# Design review: an antibody Fv against a haloacid dehalogenase-like hydrolase

The target was a haloacid dehalogenase-like hydrolase from Mycosphaerellales.

Target sequence: MATSEKNVVFDVVGTLVGYEVLNEAIDKRMGDRLRAQGIEPSFMGYTWIEVAEREYTYLSMSGKYVTFAGCFEQLFWRILFKAGIVNARDFASTDDLTYIMEEGYMKLQLRPGAS

Starting Fv, with heavy (HC) and light (LC) chains each numbered sequentially: VH: QVQLQQSGPGLVKPSGTLSLTCAVSGASITGYDGLSWVRQSPGRGLEWIGGIYFRGITHYSPSLKSRVTMSVDQPKNQFSLHLTSVTAADTAVYYCARSGWSSSYWGQGTLVTVSS VL: DIQLTQSPSSLSVSVGDRVTITCRASQATESWLAWYQQKPGKAPKLLLYAASRLASGVPSRFSGSGSGTDFTLTISSLQPEDFATYYCQHETADSFFGGGTKVEIK

Predicted starting complex, target first:
């Protein structure tokens, strides 16, 4: 029931199917640390995807050719900084990032018609 | 699981157009992963031809850019390669591929021979 | 364009040997480098990504290292199924391959 209620609200704001697996991976790996800083894993996941999509598009238009996965991976540190974590590299590790990439990013599904 | 199945003719006449199609099952072609074509001439290494990336952003190898186009057929979950004005130098095994962060899926390969 | 130079171009080795293959990039690429294995008549298979991370299902005898311009692939103890050609690839949208290294039986 709580998941259903959040799904309805999330559909108005964003994509539920594609983000849930990423949000769950963030929560499982870093959720307690993030909440201690006042950061919800679901907001981090949403923000991370949205920034990555825009940044990738800007880089491609500027002639810098990177993969989406590479862009997404590198933004992890910037997202933490923008969320108020002053030293992201003291807060999180590359092992944290690798876990989230394997258990979240690699398991993403996009909304139908998102292309 | 993700599988890529290639189709298209294996014989093309000089000055003609090479056309290949790659059908993807187990994943949508409209995701974040790159969709690419790679070729390998007999006795030579791998040569990247081009790729289609997120939002349809397309990049082609500079050496082939004037003769190559790639396209997506979203309803069929397929992407295609067209190489025009072919010569014997374009004889190669052609592969389609889908590449993500930690994964890479390849088609079975199609030998295309350019001959009269 | 980022050019990738592999060395050696071929190796003649025995089962159980330690094998090291190098890939040098013409520009610094950080860790955006993949390694592929290809057997005759087959499509390439991803072994390593991000220079040092093992792809799913790849045996732990394969390892990678390096950053910047110099990268290595190591097979700690060559097995009969490891006789193949190995390619490095730059993992950005400029998806160029190295020239390949053929590992064959002595």
């Amino acid at each position: 029931m709580a998941t259903s209620e959040k799904n309805v609200v999330f559909d108005v704001v964003g994509t539920l199917v594609g983000y849930e697996v990423l949000n769950e991976a963030i929560d499982k790996r870093m959720g307690d640390r993030l909440r201690a800083q006042g950061i919800e894993p679901s907001f981090m996941g949403y923000t991370w995807i949205e920034v990555a999509e825009r940044e990738y598009t800007y880089l491609s238009m500027s002639g810098k050719y990177v993969t989406f996965a590479g862009c997404f991976e590198q933004l992890f540190w910037r997202i933490l900084f923008k969320a108020g974590i002053v030293n992201a590299r003291d807060f999180a590790s590359t092992d944290d990032l690798t876990y989230i990439m394997e258990e979240g990013y690699m398991k993403l599904q996009l909304r139908p018609g998102a292309s | 699981q993700v599988q890529l199945q290639q189709s298209g003719p294996g014989l093309v006449k000089p000055s003609g157009t090479l056309s290949l199609t790659c059908a993807v099952s187990g994943a949508s072609i409209t995701g974040y992963d790159g969709l690419s074509w790679v070729r390998q001439s007999p006795g030579r290494g791998l040569e990247w031809i081009g790729g289609i990336y997120f939002r349809g952003i397309t990049h082609y190898s500079p050496s082939l850019k004037s003769r190559v186009t790639m396209s997506v057929d979203q309803p069929k979950n397929q992407f295609s390669l067209h190489l025009t004005s072919v010569t014997a130098a374009d004889t190669a095994v052609y592969y389609c591929a889908r590449s993500g962060w930690s994964s890479s899926y390849w088609g079975q390969g199609t030998l295309v021979t350019v001959s009269s | 364009d980022i050019q990738l130079t592999q060395s050696p171009s071929s190796l003649s080795v025995s089962v159980g040997d330690r094998v090291t293959i190098t890939c040098r990039a013409s520009q610094a690429t950080e860790s955006w480098l993949a390694w592929y294995q290809q057997k005759p008549g087959k499509a390439p298979k991803l072994l390593l990504y991000a220079a040092s991370r093992l792809a799913s299902g790849v045996p732990s005898r394969f390892s990678g290292s390096g950053s910047g311009t110099d990268f290595t692939l190591t097979i700690s103890s060559l097995q009969p199924e490891d006789f193949a050609t190995y390619y490095c690839q730059h993992e950005t949208a400029d998806s160029f391959f190295g020239g390949g290294t053929k590992v064959e039986i002595k």

All structures and binding outcomes here were computed predictions, not measurements.

## LC A93->N

LC A93, in CDR-L3, lay against target Y65, and their backbones shared a hydrogen bond. The mutant was predicted to bind about as well as the starting design, which remained the baseline. The pose shifted, leaving the asparagine only grazing target K64 and Y65, while LC T92 settled against Y65 and may have compensated.

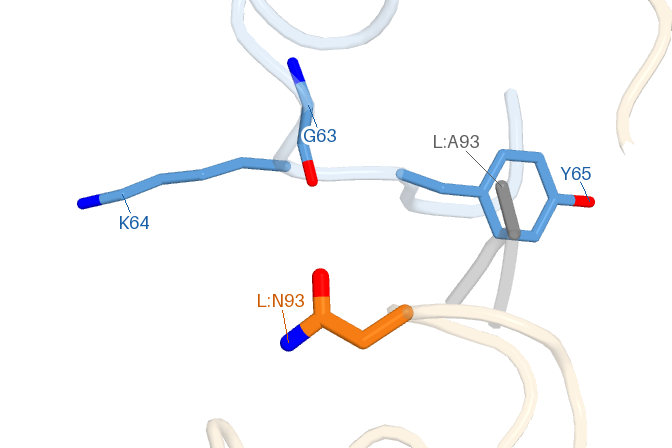
LC A93->N near target K64 and Y65, with the old binder laid onto the new pose (old side chain gray, new orange, target blue). Here and below, any dashes link polar atoms that lie close in one sampled model; the text goes by what most predictions agree on, which may be fewer bonds.

## HC D33->N/R55->V

HC D33, in CDR-H1, brushed target Y105, while HC R55, in CDR-H2, formed a salt bridge with target E53 and a hydrogen bond to T57. Together, the mutations appeared to strongly disfavor predicted binding. The mutant could not be placed reliably and was dropped. Valine can replace neither of arginine's polar interactions, a plausible cause, although neither mutation was tested alone.

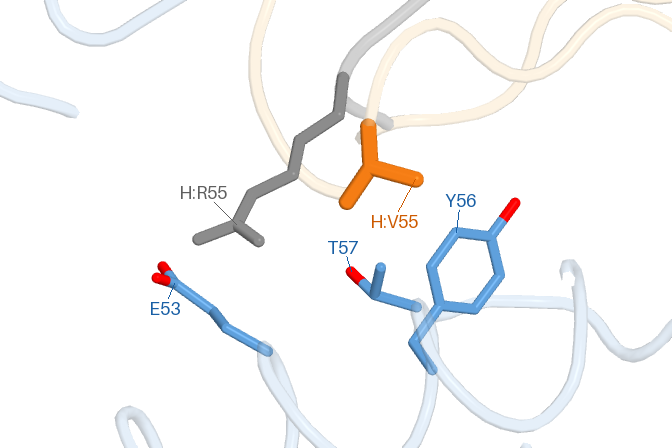
HC R55->V near target E53, Y56 and T57, laid onto the baseline pose.

## HC G31->N

HC G31, in CDR-H1, made slight contact with target L110. Asparagine here was expected to lower affinity sharply, and the baseline stood. No dependable pose emerged. So small a contact did not explain the loss, but the loop may need glycine's flexibility or lack room for a side chain.

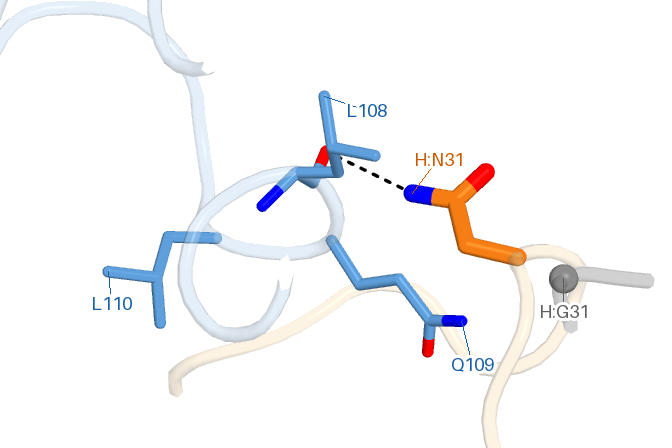
HC G31->N near target L108, Q109 and L110.

## HC G31->P/H59->K

HC G31 skimmed target L110, and HC H59, in CDR-H2, rested on target Y65. Given both mutations, the Fv was predicted to bind far worse, and they were discarded. Its placement was uncertain. Proline, like asparagine, may have disturbed a glycine-dependent loop, but the loss of the histidine ring could also have contributed.

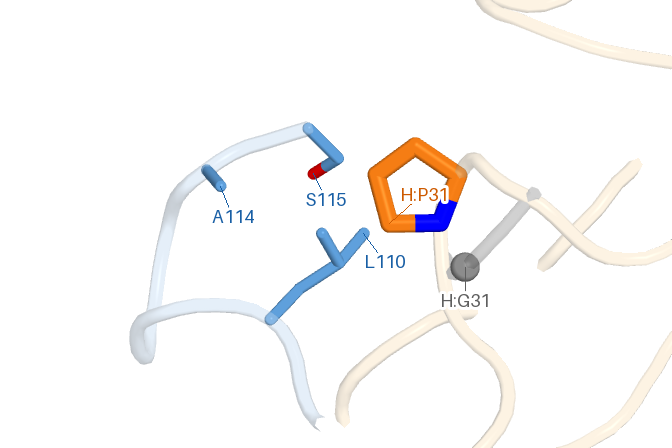
HC G31->P near target L110, A114 and S115, laid onto the baseline pose.

## HC F54->V

HC F54, in CDR-H2, nestled against target E53, Y56 and F68. Taken on its own, valine appeared highly unfavorable to modelled binding and was not kept. No trustworthy complex resulted. Since valine is also hydrophobic, the site probably needed the reach and flat face of a ring to meet the two target aromatics.

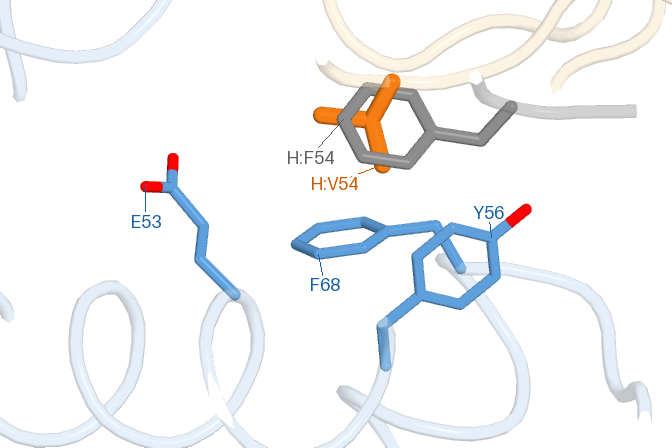
HC F54->V near target E53, Y56 and F68.

## LC Y49->F/T92->M

Framework residue LC Y49 just reached target E102, and LC T92, in CDR-L3, grazed target Y65 and V66. The pair was expected to leave affinity roughly intact, so the baseline stayed. In a shifted pose, methionine pressed against target Y65 and V66, while phenylalanine had no consistent partner. HC Y32 and D33 also met target Q109, the former adding a backbone hydrogen bond. These extra contacts brought no evident benefit.

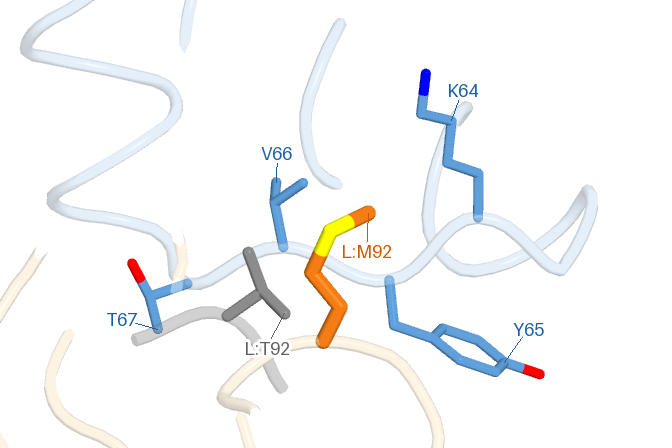
LC T92->M near target K64, Y65, V66 and T67.

## HC W101->I

HC W101, in CDR-H3, sat among the target's helical residues A69, E73, T98, M101, E102, Y105 and M106, and hydrogen-bonded to E73. With isoleucine, the Fv was predicted to bind much more weakly, and the mutation was rejected. The pose could not be established. Isoleucine likely left much of this broad site unfilled, and it has no counterpart to the indole NH that donates a hydrogen bond.

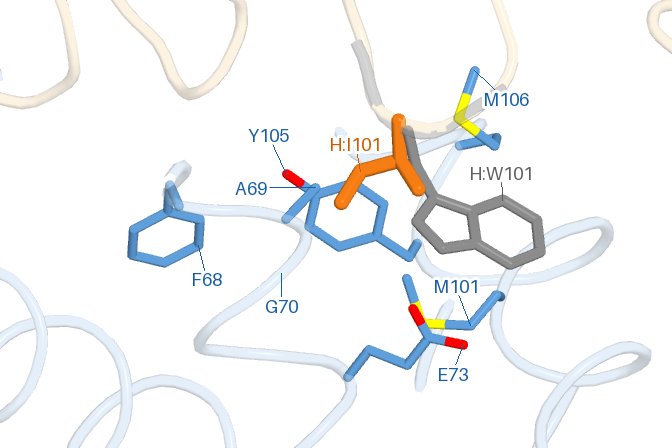
HC W101->I near target A69, E73, M101, Y105 and M106, laid onto the baseline pose.

## LC E91->N

LC E91, in CDR-L3, had only a glancing contact with target T67. By itself, the mutation appeared to favor binding in the prediction, and this mutant became the baseline. Asparagine touched target T67 just as lightly, so contacts did not explain the gain. Shedding a negative charge may have helped against a surface carrying target E73 and E102.

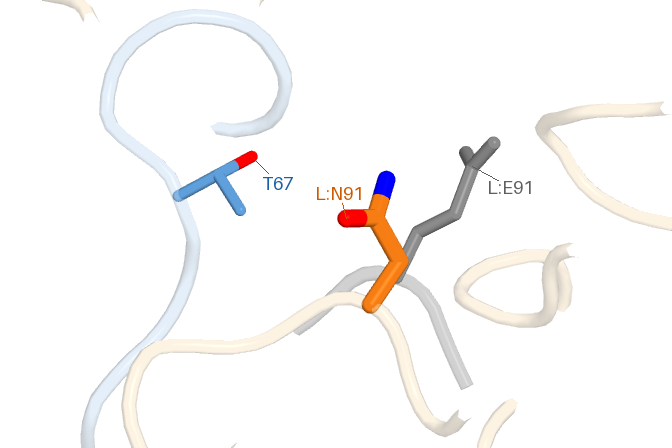
LC E91->N near target T67.

## HC F54->S/LC T92->S

HC F54 lay against target E53, Y56 and F68, while LC T92 brushed target Y65, V66 and T67. The two serines were expected to reduce affinity greatly and were not retained. No reliable binding mode was found. The earlier valine result pointed to the missing HC F54 ring, although the LC mutation's share was unknown.

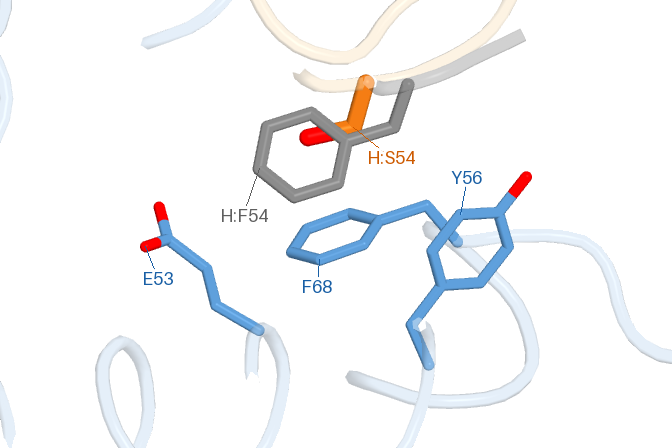
HC F54->S near target E53, Y56 and F68.

## LC A93->S/D94->I

In CDR-L3, LC A93 leaned on target Y65, and LC D94 had no lasting contact with the target. With both replaced, the Fv was predicted to bind better, and this became the baseline. Serine hydrogen-bonded to the backbone of target V66, and isoleucine lay against Y65. A small hydroxyl plausibly suited the loop backbone, and a hydrophobic side chain the tyrosine ring. Another negative charge also disappeared, but neither mutation could be credited alone.

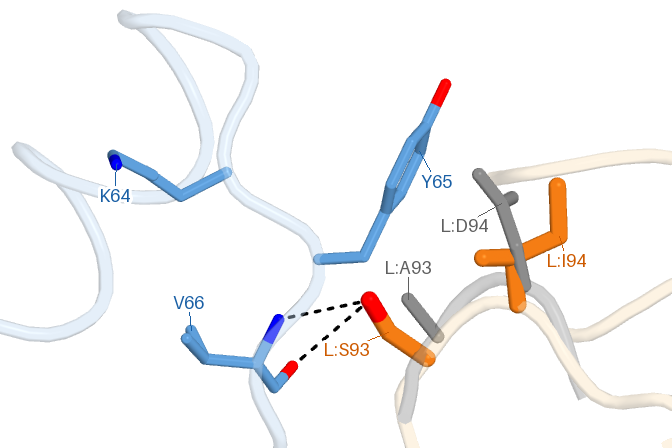
LC A93->S/D94->I near target K64, Y65 and V66.

## LC Y49->W/I94->L

In this baseline, LC Y49 hydrogen-bonded to target E102, and LC I94 contacted target Y65. The pair appeared about neutral for computed binding and was not adopted. Tryptophan made no stable contact, while leucine stayed on target Y65. HC Y32 settled against target Q109, and both HC Y32 and D33 gained backbone hydrogen bonds to it. Either aliphatic side chain seemed acceptable at LC 94, and the lost hydrogen bond was perhaps minor or offset.

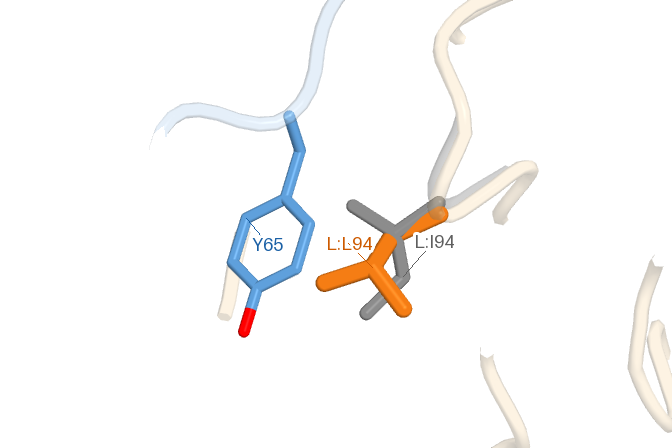
LC I94->L near target Y65.

## HC S28->H/S103->N

HC S28, in CDR-H1, lightly touched target Q109, and HC S103, in CDR-H3, grazed target M106. The mutations were expected to leave affinity essentially unchanged, and the baseline was retained. Histidine met target R111 and formed a backbone-to-backbone hydrogen bond with Q109. Asparagine rested on target M106, and HC D33 gained a hydrogen bond to target Q109. The new polar contacts may merely have replaced interactions with water.

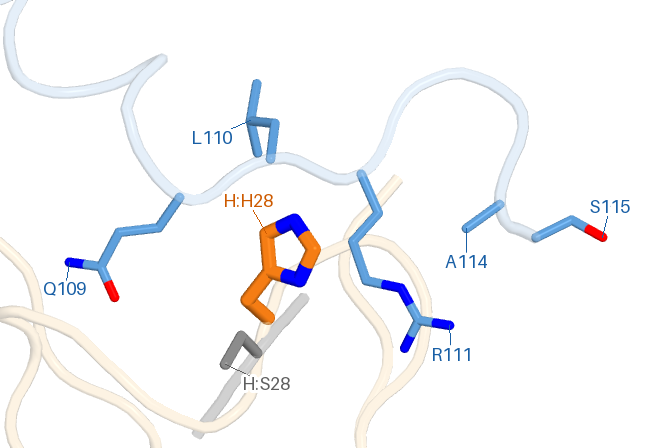
HC S28->H near target Q109, L110 and R111.

## HC Y32->S/D33->N

HC Y32, in CDR-H1, hydrogen-bonded to target Y19 and E53 and fitted against I49, E53, F68 and Y105. HC D33 contacted target Q109. This mutant was predicted to bind far worse and was set aside. It had no well-defined pose. Serine keeps a hydroxyl but probably could neither fill the ring's space nor reach its partners, though the effect of HC D33->N could not be separated.

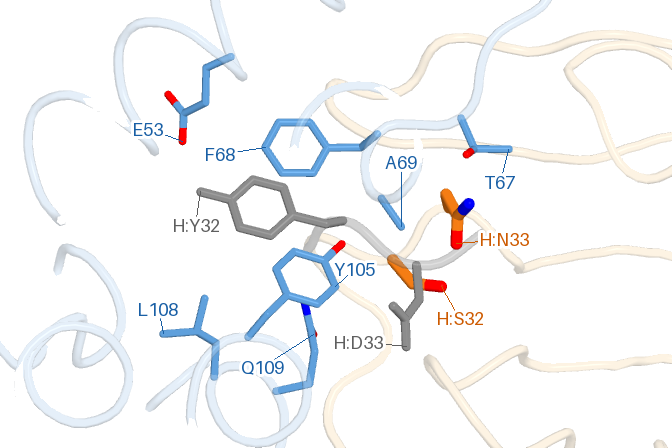
HC Y32->S/D33->N near target E53, F68, Y105 and Q109, laid onto the baseline pose.

## LC W32->Y/N91->Y

LC W32, in CDR-L1, only skimmed target Q74 in this baseline, as LC N91 did target T67. Together, the tyrosines appeared to favor predicted binding, and the mutant became the baseline. LC Y32 hydrogen-bonded to target Q74, whereas LC Y91 had no persistent target contact. Elsewhere, LC T92 met target Y65, and HC Y32 gained packing and a backbone hydrogen bond with target Q109. The new hydroxyl at LC 32 may have suited the glutamine amide, or LC Y91 may have helped position the loops.

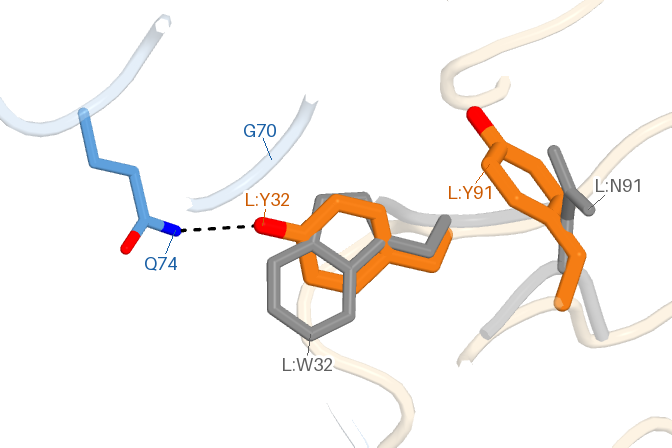
LC W32->Y/N91->Y near target G70 and Q74.

## HC A27->D/D33->N

In CDR-H1, HC A27 brushed target Q109 and P112, and HC D33 rested on Q109. The pair was expected to lower affinity substantially and was not carried forward. The pose shifted, with aspartate finding no regular partner and asparagine lying against target M106 and hydrogen-bonding to its backbone. HC F54 picked up target Y105 and L108, and HC R55 reached target V17. However, HC Y32 lost its packing with target I49 and E53 and its hydrogen bond to E53, which probably outweighed those gains. HC D33->N was again suspect, but was never isolated.

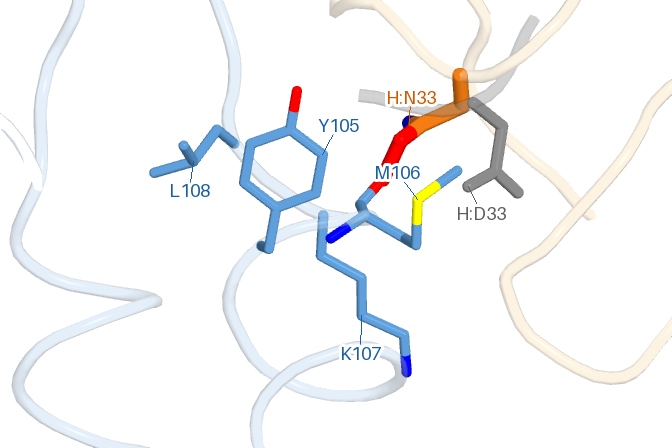
HC D33->N near target Y105, M106 and L108, with the old binder laid onto the new pose.

## Final design: LC W32->Y/E91->Y/A93->S/D94->I

The best design carried four LC mutations, with position 91 reaching tyrosine by way of asparagine, and an unchanged HC. It was predicted to bind far better than the starting Fv, and its interface was modelled with confidence.

Final sequence: VH: QVQLQQSGPGLVKPSGTLSLTCAVSGASITGYDGLSWVRQSPGRGLEWIGGIYFRGITHYSPSLKSRVTMSVDQPKNQFSLHLTSVTAADTAVYYCARSGWSSSYWGQGTLVTVSS VL: DIQLTQSPSSLSVSVGDRVTITCRASQATESYLAWYQQKPGKAPKLLLYAASRLASGVPSRFSGSGSGTDFTLTISSLQPEDFATYYCQHYTSISFFGGGTKVEIK

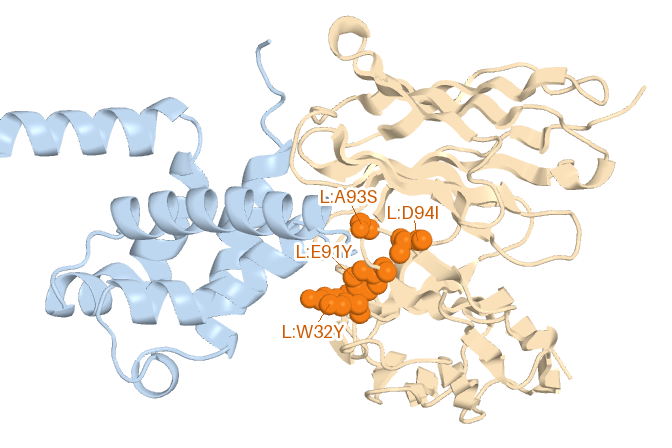
The final complex, with the target pale blue, the binder pale orange and side chains that differ from the start as orange spheres.

## What the target wants from a binder

The predictions favored large aromatics against the target's helices: HC F54 beside target Y56 and F68, and HC W101 among target E73, M101, Y105 and M106. Single mutations supported both. Paired mutations also argued for keeping tyrosine at HC 32 and arginine at HC 55, both engaging target E53.

The predicted gains came from the LC. Replacing the acid at LC 91 with neutral asparagine helped on its own. A small hydroxyl at LC 93 with an aliphatic residue at LC 94 suited the target's Y65 and V66 loop, and tyrosine at LC 32, facing target Q74, was favored alongside LC Y91.

The predictions argued against shrinking the HC aromatics or replacing HC G31 and, less certainly, against HC D33->N. Added contacts around target Q109 and R111 did not reliably improve predicted binding.